The site on this target, a bacterial 3-demethylubiquinone-9 3-methyltransferase domain protein, mixes leucine, methionine and tryptophan side chains with lysine, arginine and glutamate, spread over helices, strands and loops. A nanobody (VHH) has to bring its loops against this uneven surface without burying a charged group that lacks a partner. All structures here are computed, and the effect of each replacement is inferred from how a predicted interface scores, with nothing measured.

Target sequence: MNGQRFSAYNGGPEFKFSWGVSFMIHVETQKEVDHYWNALSEGGKELMCGWVEDKFGMVWQVTPNILLELISHKDPIKREKATQAMLKMRKIDISVLKEAVK

Starting nanobody: QVQLVESGGGLVQAGGSLRLSCAASGSIKIAFYTGWYRQAPGKQRELVAAILLQRYEIYADSVKGRFTLSRDNAKNTVYLQMNSLKPEDTAVYYCNVKGYEPYWGQGTQVTVSS

Predicted structure:
């Protein structure tokens, strides 16, 4: 990993390989989103909302930081628009998120 | 093949509480998104509350502070605790679960009388 921050959910910190455990990859750019999404989905399954199951059955969330900022935005209108846009995605598209909240 | 069964709706006085349940049957291995929506007569279906990214709870502004999500992954069940109910909360409530495709339940009626 190129220094990306990781977070574990549903299994506690650093807990690996429990059913329902997923890992979040925090990225900044669409190029980074595409890079990890393509690598992880090869031989795996594309899911929803930035989620992907790799060929080993591990579940990952490829999450640009702007998504987290927008779905937790103090402005409830922007928060809702970003959330609705995300709910229609498999791989996260940053430009679509930014357009949705304008 | 996959069925979502909502339960816990009913008639309740304003200020009262209800707890909705959404139980999944069939082959859903994992829920990546679980949400509650509601639709009042003549209105569009609206998001009430959801669990995103297995951690992020979001609530419509109209229910924030009154409604609480919880989830039992071992039972494939999501709950919506609805407190301090108001007549404006009257609607059919639907459970939505997303995996490789979206699934919807048939809905459960919540009626709040004043």

Numbering runs sequentially along each chain, not by an antibody scheme. Every replacement is in the binder, and each variant is compared with its parent, the best design up to that point.

## Variant 1: CDR1 and CDR2

Tyr33Lys with Tyr56Trp is predicted to diminish binding, and the starting design remains the parent. There, binder Tyr33 rests against target Leu87, and binder Tyr56 against target Ile71 and Ser72. The variant cannot be placed reliably on the target. A charge beside leucine or a bulkier ring against the helix could each be responsible.

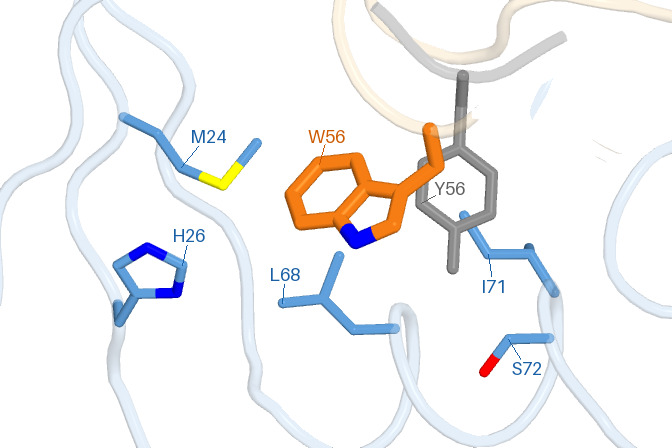
Tyr56Trp near target Leu68, Ile71 and Ser72, with the old side chain in gray, the new one in orange and target residues in blue. These views use one predicted model apiece and draw its polar contacts as dashes; the text counts only contacts that most of the models share.

## Variant 2: CDR3

With Tyr100Asp, predicted binding is essentially unchanged, and the parent stays. The tyrosine lies against target Lys45 and Leu47 and hydrogen-bonds to target Glu53, whereas aspartate finds no lasting partner. The binder shifts and its Ile58 reaches target Arg79, which may offset the loss.

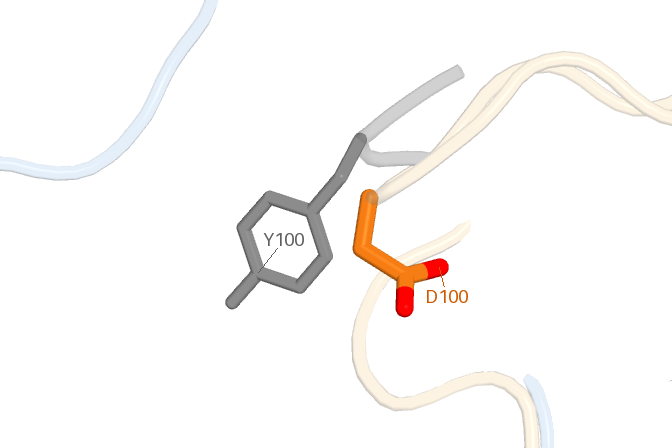
Tyr100Asp, with the old binder laid onto the new pose and no target residue near enough to be drawn.

## Variant 3: CDR3

Gly99Tyr is superior by the score and becomes the parent. Glycine only grazes target Met48, while tyrosine lies against target Leu47 and forms a backbone-to-backbone hydrogen bond with Met48. As the pose adjusts, binder Lys98 meets target Cys49 and Leu87, and binder Pro102 meets Met48. The ring probably covers nonpolar surface while the less flexible backbone helps hold CDR3 along the target strand.

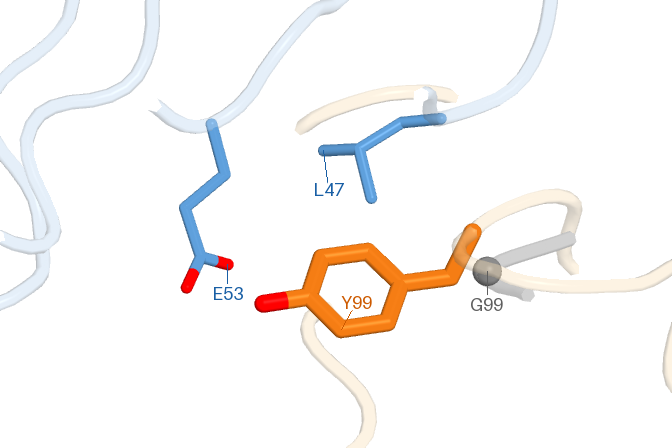
Gly99Tyr with target Leu47 and Glu53.

## Variant 4: CDR1

Ile30Arg scores far below the parent and is dropped. The isoleucine has no persistent target contact, yet with arginine the complex has no dependable arrangement. Lost contacts therefore do not explain the result. A long, charged side chain may fit poorly here or disturb the shape of CDR1.

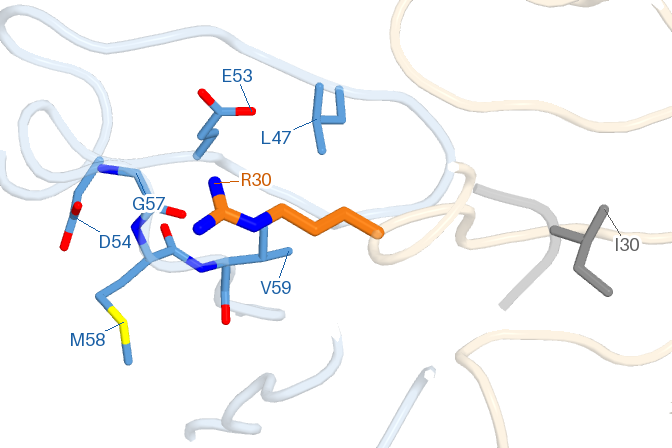
Ile30Arg, with the variant laid onto the earlier design's pose, near target Leu47, Glu53, Asp54 and Val59.

## Variant 5: CDR2

Gln54Asn is predicted to be neutral, so glutamine is kept. In this parent it hydrogen-bonds to target Ser22 and leans on target Trp51. The shorter asparagine loses the hydrogen bond but still touches the tryptophan, suggesting that the bond is dispensable.

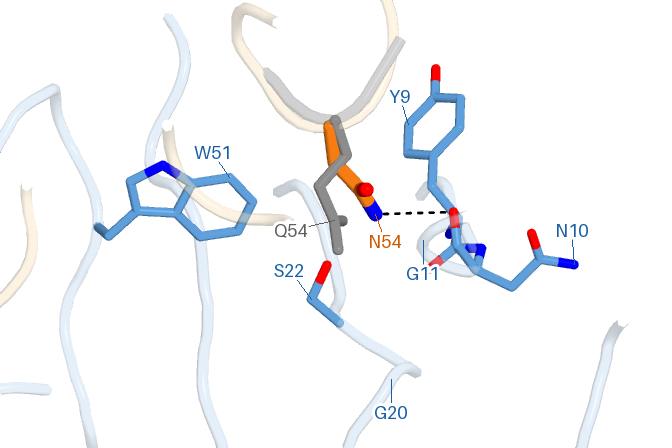
Gln54Asn with target Tyr9, Ser22 and Trp51.

## Variant 6: CDR1 and CDR3

Together, Tyr33Arg and Tyr99Phe are predicted to be strongly deleterious, and neither is kept. The parent's Tyr33 covers target Leu87, and its Tyr99 engages target Leu47 and the Met48 backbone, but the variant yields no trustworthy pose. Phenylalanine could in principle make both Tyr99 contacts, so suspicion falls on the charge at binder position 33, although the pair does not isolate it.

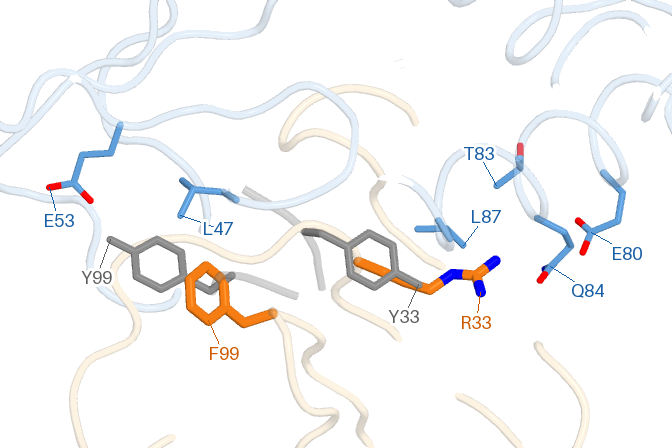
Tyr99Phe and Tyr33Arg with target Leu47, Glu53, Thr83 and Leu87.

## Variant 7: CDR2 and CDR3

Arg55Lys plus Tyr100Leu scores about level with the parent, which stands. Binder Arg55 touches and hydrogen-bonds to target Tyr9, while lysine only brushes it. Leucine preserves the tyrosine's contacts with target Lys45 and Leu47 and its backbone hydrogen bond to target Arg90, but cannot bond to target Glu53. Binder Phe32 also gains contact with Leu47. Neither lost hydrogen bond appears essential.

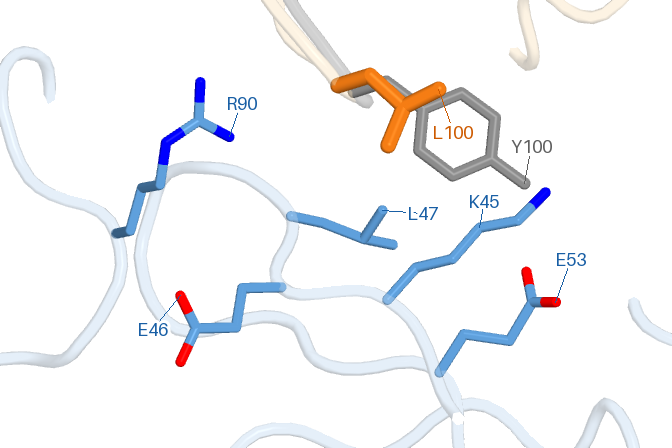
Tyr100Leu with target Lys45, Leu47, Glu53 and Arg90.

## Variant 8: CDR1 and CDR2

The combination of Lys29Ala, Ala31Phe, Leu52Ile and Ile58Asn is predicted to boost binding greatly, and all four pass into the new parent. Binder Phe31 reaches target Trp51, where alanine had no regular contact. Binder Asn58 lies against target Arg79 and hydrogen-bonds to it, where isoleucine only skimmed target Thr83. Binder Ala29 gives up the lysine's contact with target Trp19, and binder Ile52 keeps Thr83 but loses target Met86.

The pose also moves. Binder Phe32 trades target Val59 for Met48 and Cys49, and binder Tyr56 gains target Ser72, while binder Leu53 leaves target Gln61 and binder Gln54 loses its bond to Ser22. An aromatic ring beside tryptophan and an amide beside arginine are both plausible gains, but no single replacement can be credited.

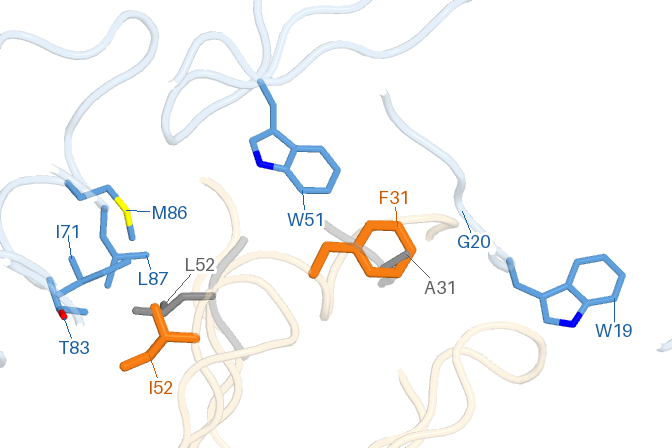
Leu52Ile and Ala31Phe with target Trp19, Trp51, Thr83 and Met86.

## Variant 9: CDR1 and CDR2

Predicted binding is sharply reduced by Phe32Trp with Tyr56Ser, and the pair is discarded. The parent's Phe32 sits against target Met48, Cys49 and Trp51, and its Tyr56 spans target Leu68, Ile71 and Ser72. No reliable pose emerges for the variant. Tryptophan may crowd the first patch, serine may leave the second uncovered, or both.

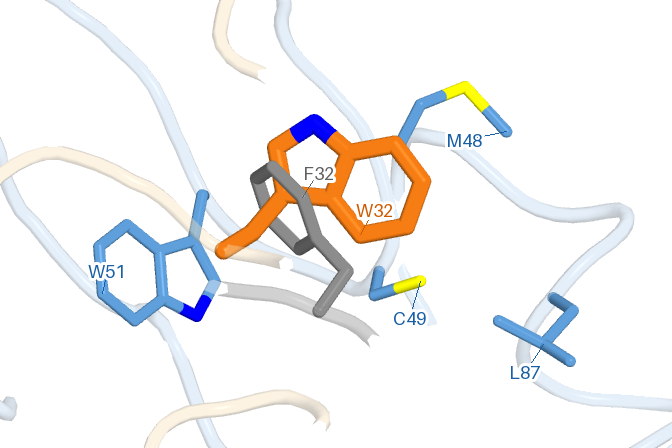
Phe32Trp with target Met48, Cys49, Trp51 and Leu87.

## Variant 10: CDR1

Phe32Gly is far inferior by the score, so the parent is retained. Glycine loses target Trp51 and makes only glancing contact with target Met48, Cys49, Met86 and Leu87. In the shifted pose, binder Ile28 and Tyr100 find new contacts with target Leu47, and binder Tyr99 with Met48, but these do not compensate. Removing the side chain probably leaves a nonpolar gap and loosens the loop.

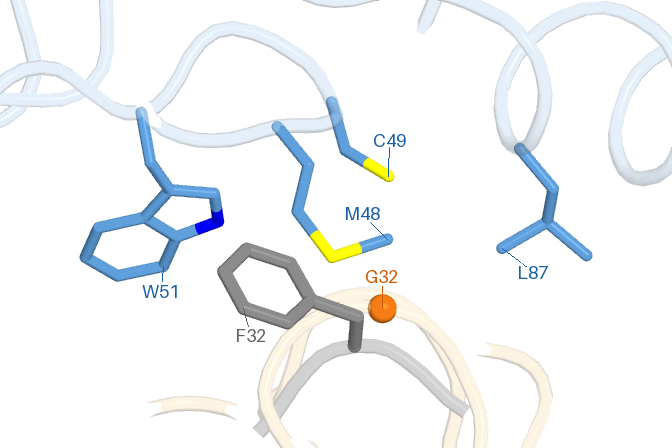
Phe32Gly with target Met48, Cys49, Trp51 and Leu87.

## Variant 11: all three CDRs

A variant carrying Phe32Tyr, Tyr33His, Arg55Thr and Lys98Arg scores well below the parent and goes no further. Its position on the target is uncertain. In the parent, Phe32 covers the patch around target Trp51, Tyr33 touches target Thr83 and Leu87, and Lys98 touches Leu87 and hydrogen-bonds to target Gln84. Binder Arg55 has no stable partner. Greater polarity at binder positions 32 and 33 may be costly, but the effects cannot be separated.

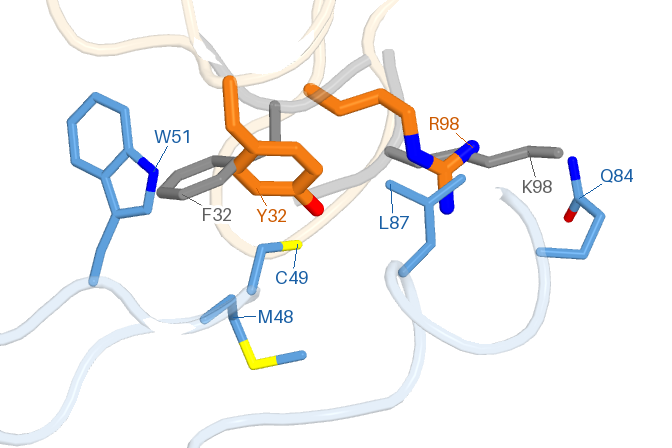
Phe32Tyr and Lys98Arg with target Met48, Trp51, Gln84 and Leu87.

## Variant 12: CDR1 and CDR2

With Phe32Pro and Arg55Ile, predicted binding is improved, and both are carried forward. Proline keeps target Cys49 and Trp51 while releasing Met48, and isoleucine reaches target Tyr9, which arginine was no longer holding. The binder resettles with its Leu53 and Gln54 against Trp51 and its Lys98 against Met48. Binder Ile52 loses target Thr83, Tyr100 loses Met48, and Asn58 loses its hydrogen bond to target Arg79.

Unlike glycine, proline offers a nonpolar ring and restrains the backbone, which may explain why it is tolerated. The gain could come from either replacement.

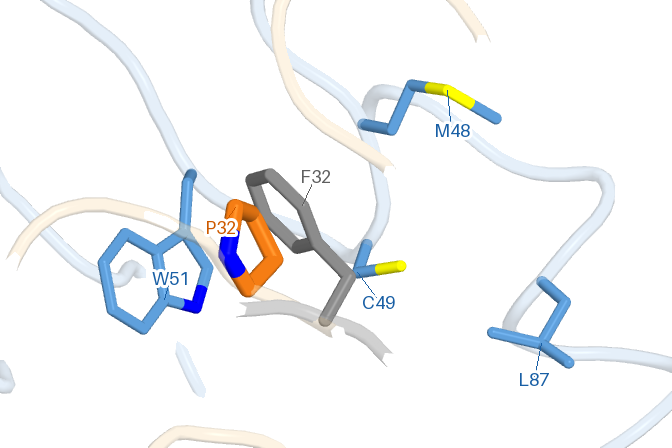
Phe32Pro with target Met48, Cys49, Trp51 and Leu87.

## Variant 13: CDR2

Gln54Gly is predicted to diminish binding severely and is not adopted. Glycine forfeits the glutamine's contact with target Trp51, and the pose changes. Binder Pro32 slips from Trp51 to Met48, Lys98 leaves Met48, and Tyr99 leaves target Leu47. New contacts from binder Phe31 to Trp51 and Ile52 to target Thr83 fall short. Since asparagine is tolerated in an earlier parent, this position seems to need a side chain against the tryptophan, or a backbone less flexible than glycine's.

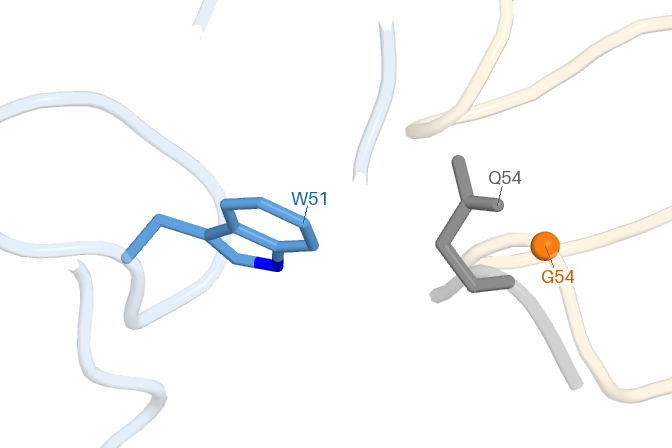
Gln54Gly with target Trp51.

## Variant 14: CDR3

Lys98Ala is predicted to be beneficial and gives the next parent. Lysine touches target Met48 and Leu87, whereas alanine keeps only Met48. Elsewhere, binder Ala29 comes against target Gly20. The likely advantage is removing a long, charged side chain from between nonpolar residues, where shedding its water is costly.

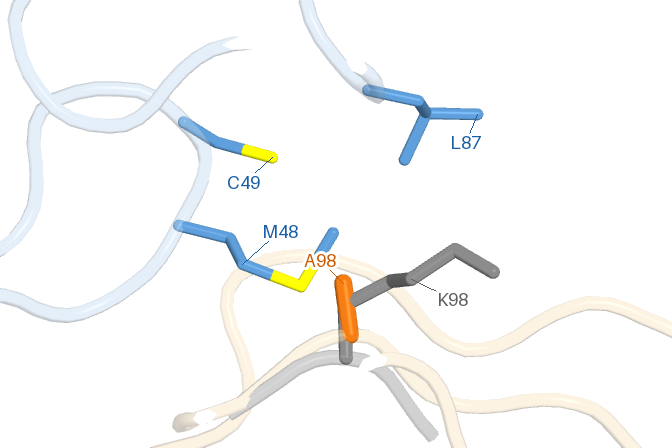
Lys98Ala with target Met48, Cys49 and Leu87.

## Variant 15: all three CDRs

Taken together, Ile30Ser, Pro32Leu, Ile52Val and Pro102Ile are markedly inferior by the score, and none is kept. Serine loses the contact that binder Ile30 now makes with target Val59. Binder Leu32 keeps target Trp51 but exchanges Cys49 for Met48, Val52 sits closer to target Ile71 and Thr83, and Ile102 adds target Leu87 to Met48.

Binder framework Tyr37 gains a hydrogen bond to target Gln84, while Ala29 leaves target Gly20 and Tyr100 loses its bond to target Glu53. These mixed changes do not readily explain so large a drop. Uncovering Val59 or removing both loop-stiffening prolines may contribute.

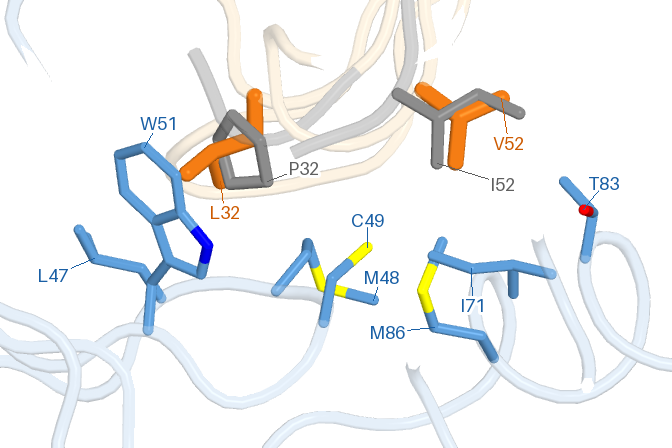
Pro32Leu and Ile52Val with target Met48, Cys49, Trp51, Ile71 and Thr83.

## Variant 16: CDR2

Tyr56Val leaves predicted binding about the same, and tyrosine stays. Valine retains target Ile71 and Ser72 but no longer reaches Leu68, while binder Ile52 settles against Ile71 and target Met86. A smaller nonpolar side chain apparently suffices when a neighbor shares the coverage.

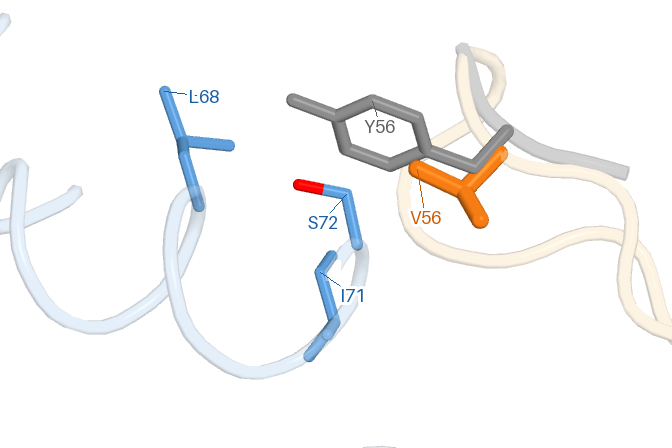
Tyr56Val with target Leu68, Ile71 and Ser72.

## The final design

Variant 14 is the best overall, scoring far above the start with a confidently predicted interface. It carries Lys29Ala, Ala31Phe, Phe32Pro, Leu52Ile, Arg55Ile, Ile58Asn, Lys98Ala and Gly99Tyr.

Final nanobody: QVQLVESGGGLVQAGGSLRLSCAASGSIAIFPYTGWYRQAPGKQRELVAAIILQIYENYADSVKGRFTLSRDNAKNTVYLQMNSLKPEDTAVYYCNVAYYEPYWGQGTQVTVSS

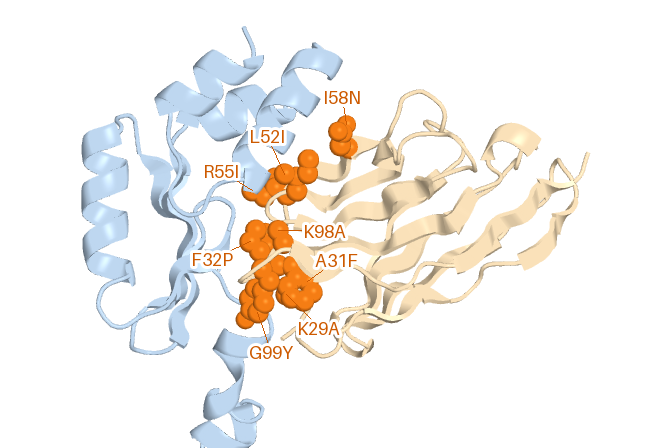
The whole final complex, with the target in pale blue, the binder in pale orange and side chains that differ from the start as orange spheres.

## What the target wants

The predictions favor mostly nonpolar coverage of the target's strands and neighboring helices. Around target Trp51, they favor proline or phenylalanine at binder position 32 and glutamine or asparagine at 54, alongside Leu53, which also reaches target Ile71 and Met86. Along target Leu47 and Met48, they favor a small, uncharged residue at binder position 98 and tyrosine at 99, with its backbone hydrogen bond. On the helices, binder Tyr33 covers target Leu87, and either tyrosine or valine at binder position 56 covers target Ile71.

Binder position 100 is permissive, and the side-chain hydrogen bonds to target Ser22, Tyr9 and Glu53 appear optional. The salt bridge from binder Glu101 to target Arg90 is untested, as is the possible repulsion between binder Lys64 and target Arg79.

The predictions most clearly disfavor glycine at binder positions 32 and 54 and arginine at 30. Replacing binder Tyr33 with lysine, arginine or histidine, or putting a ring larger than phenylalanine's at 32, also looks risky, though that evidence comes only from combined replacements.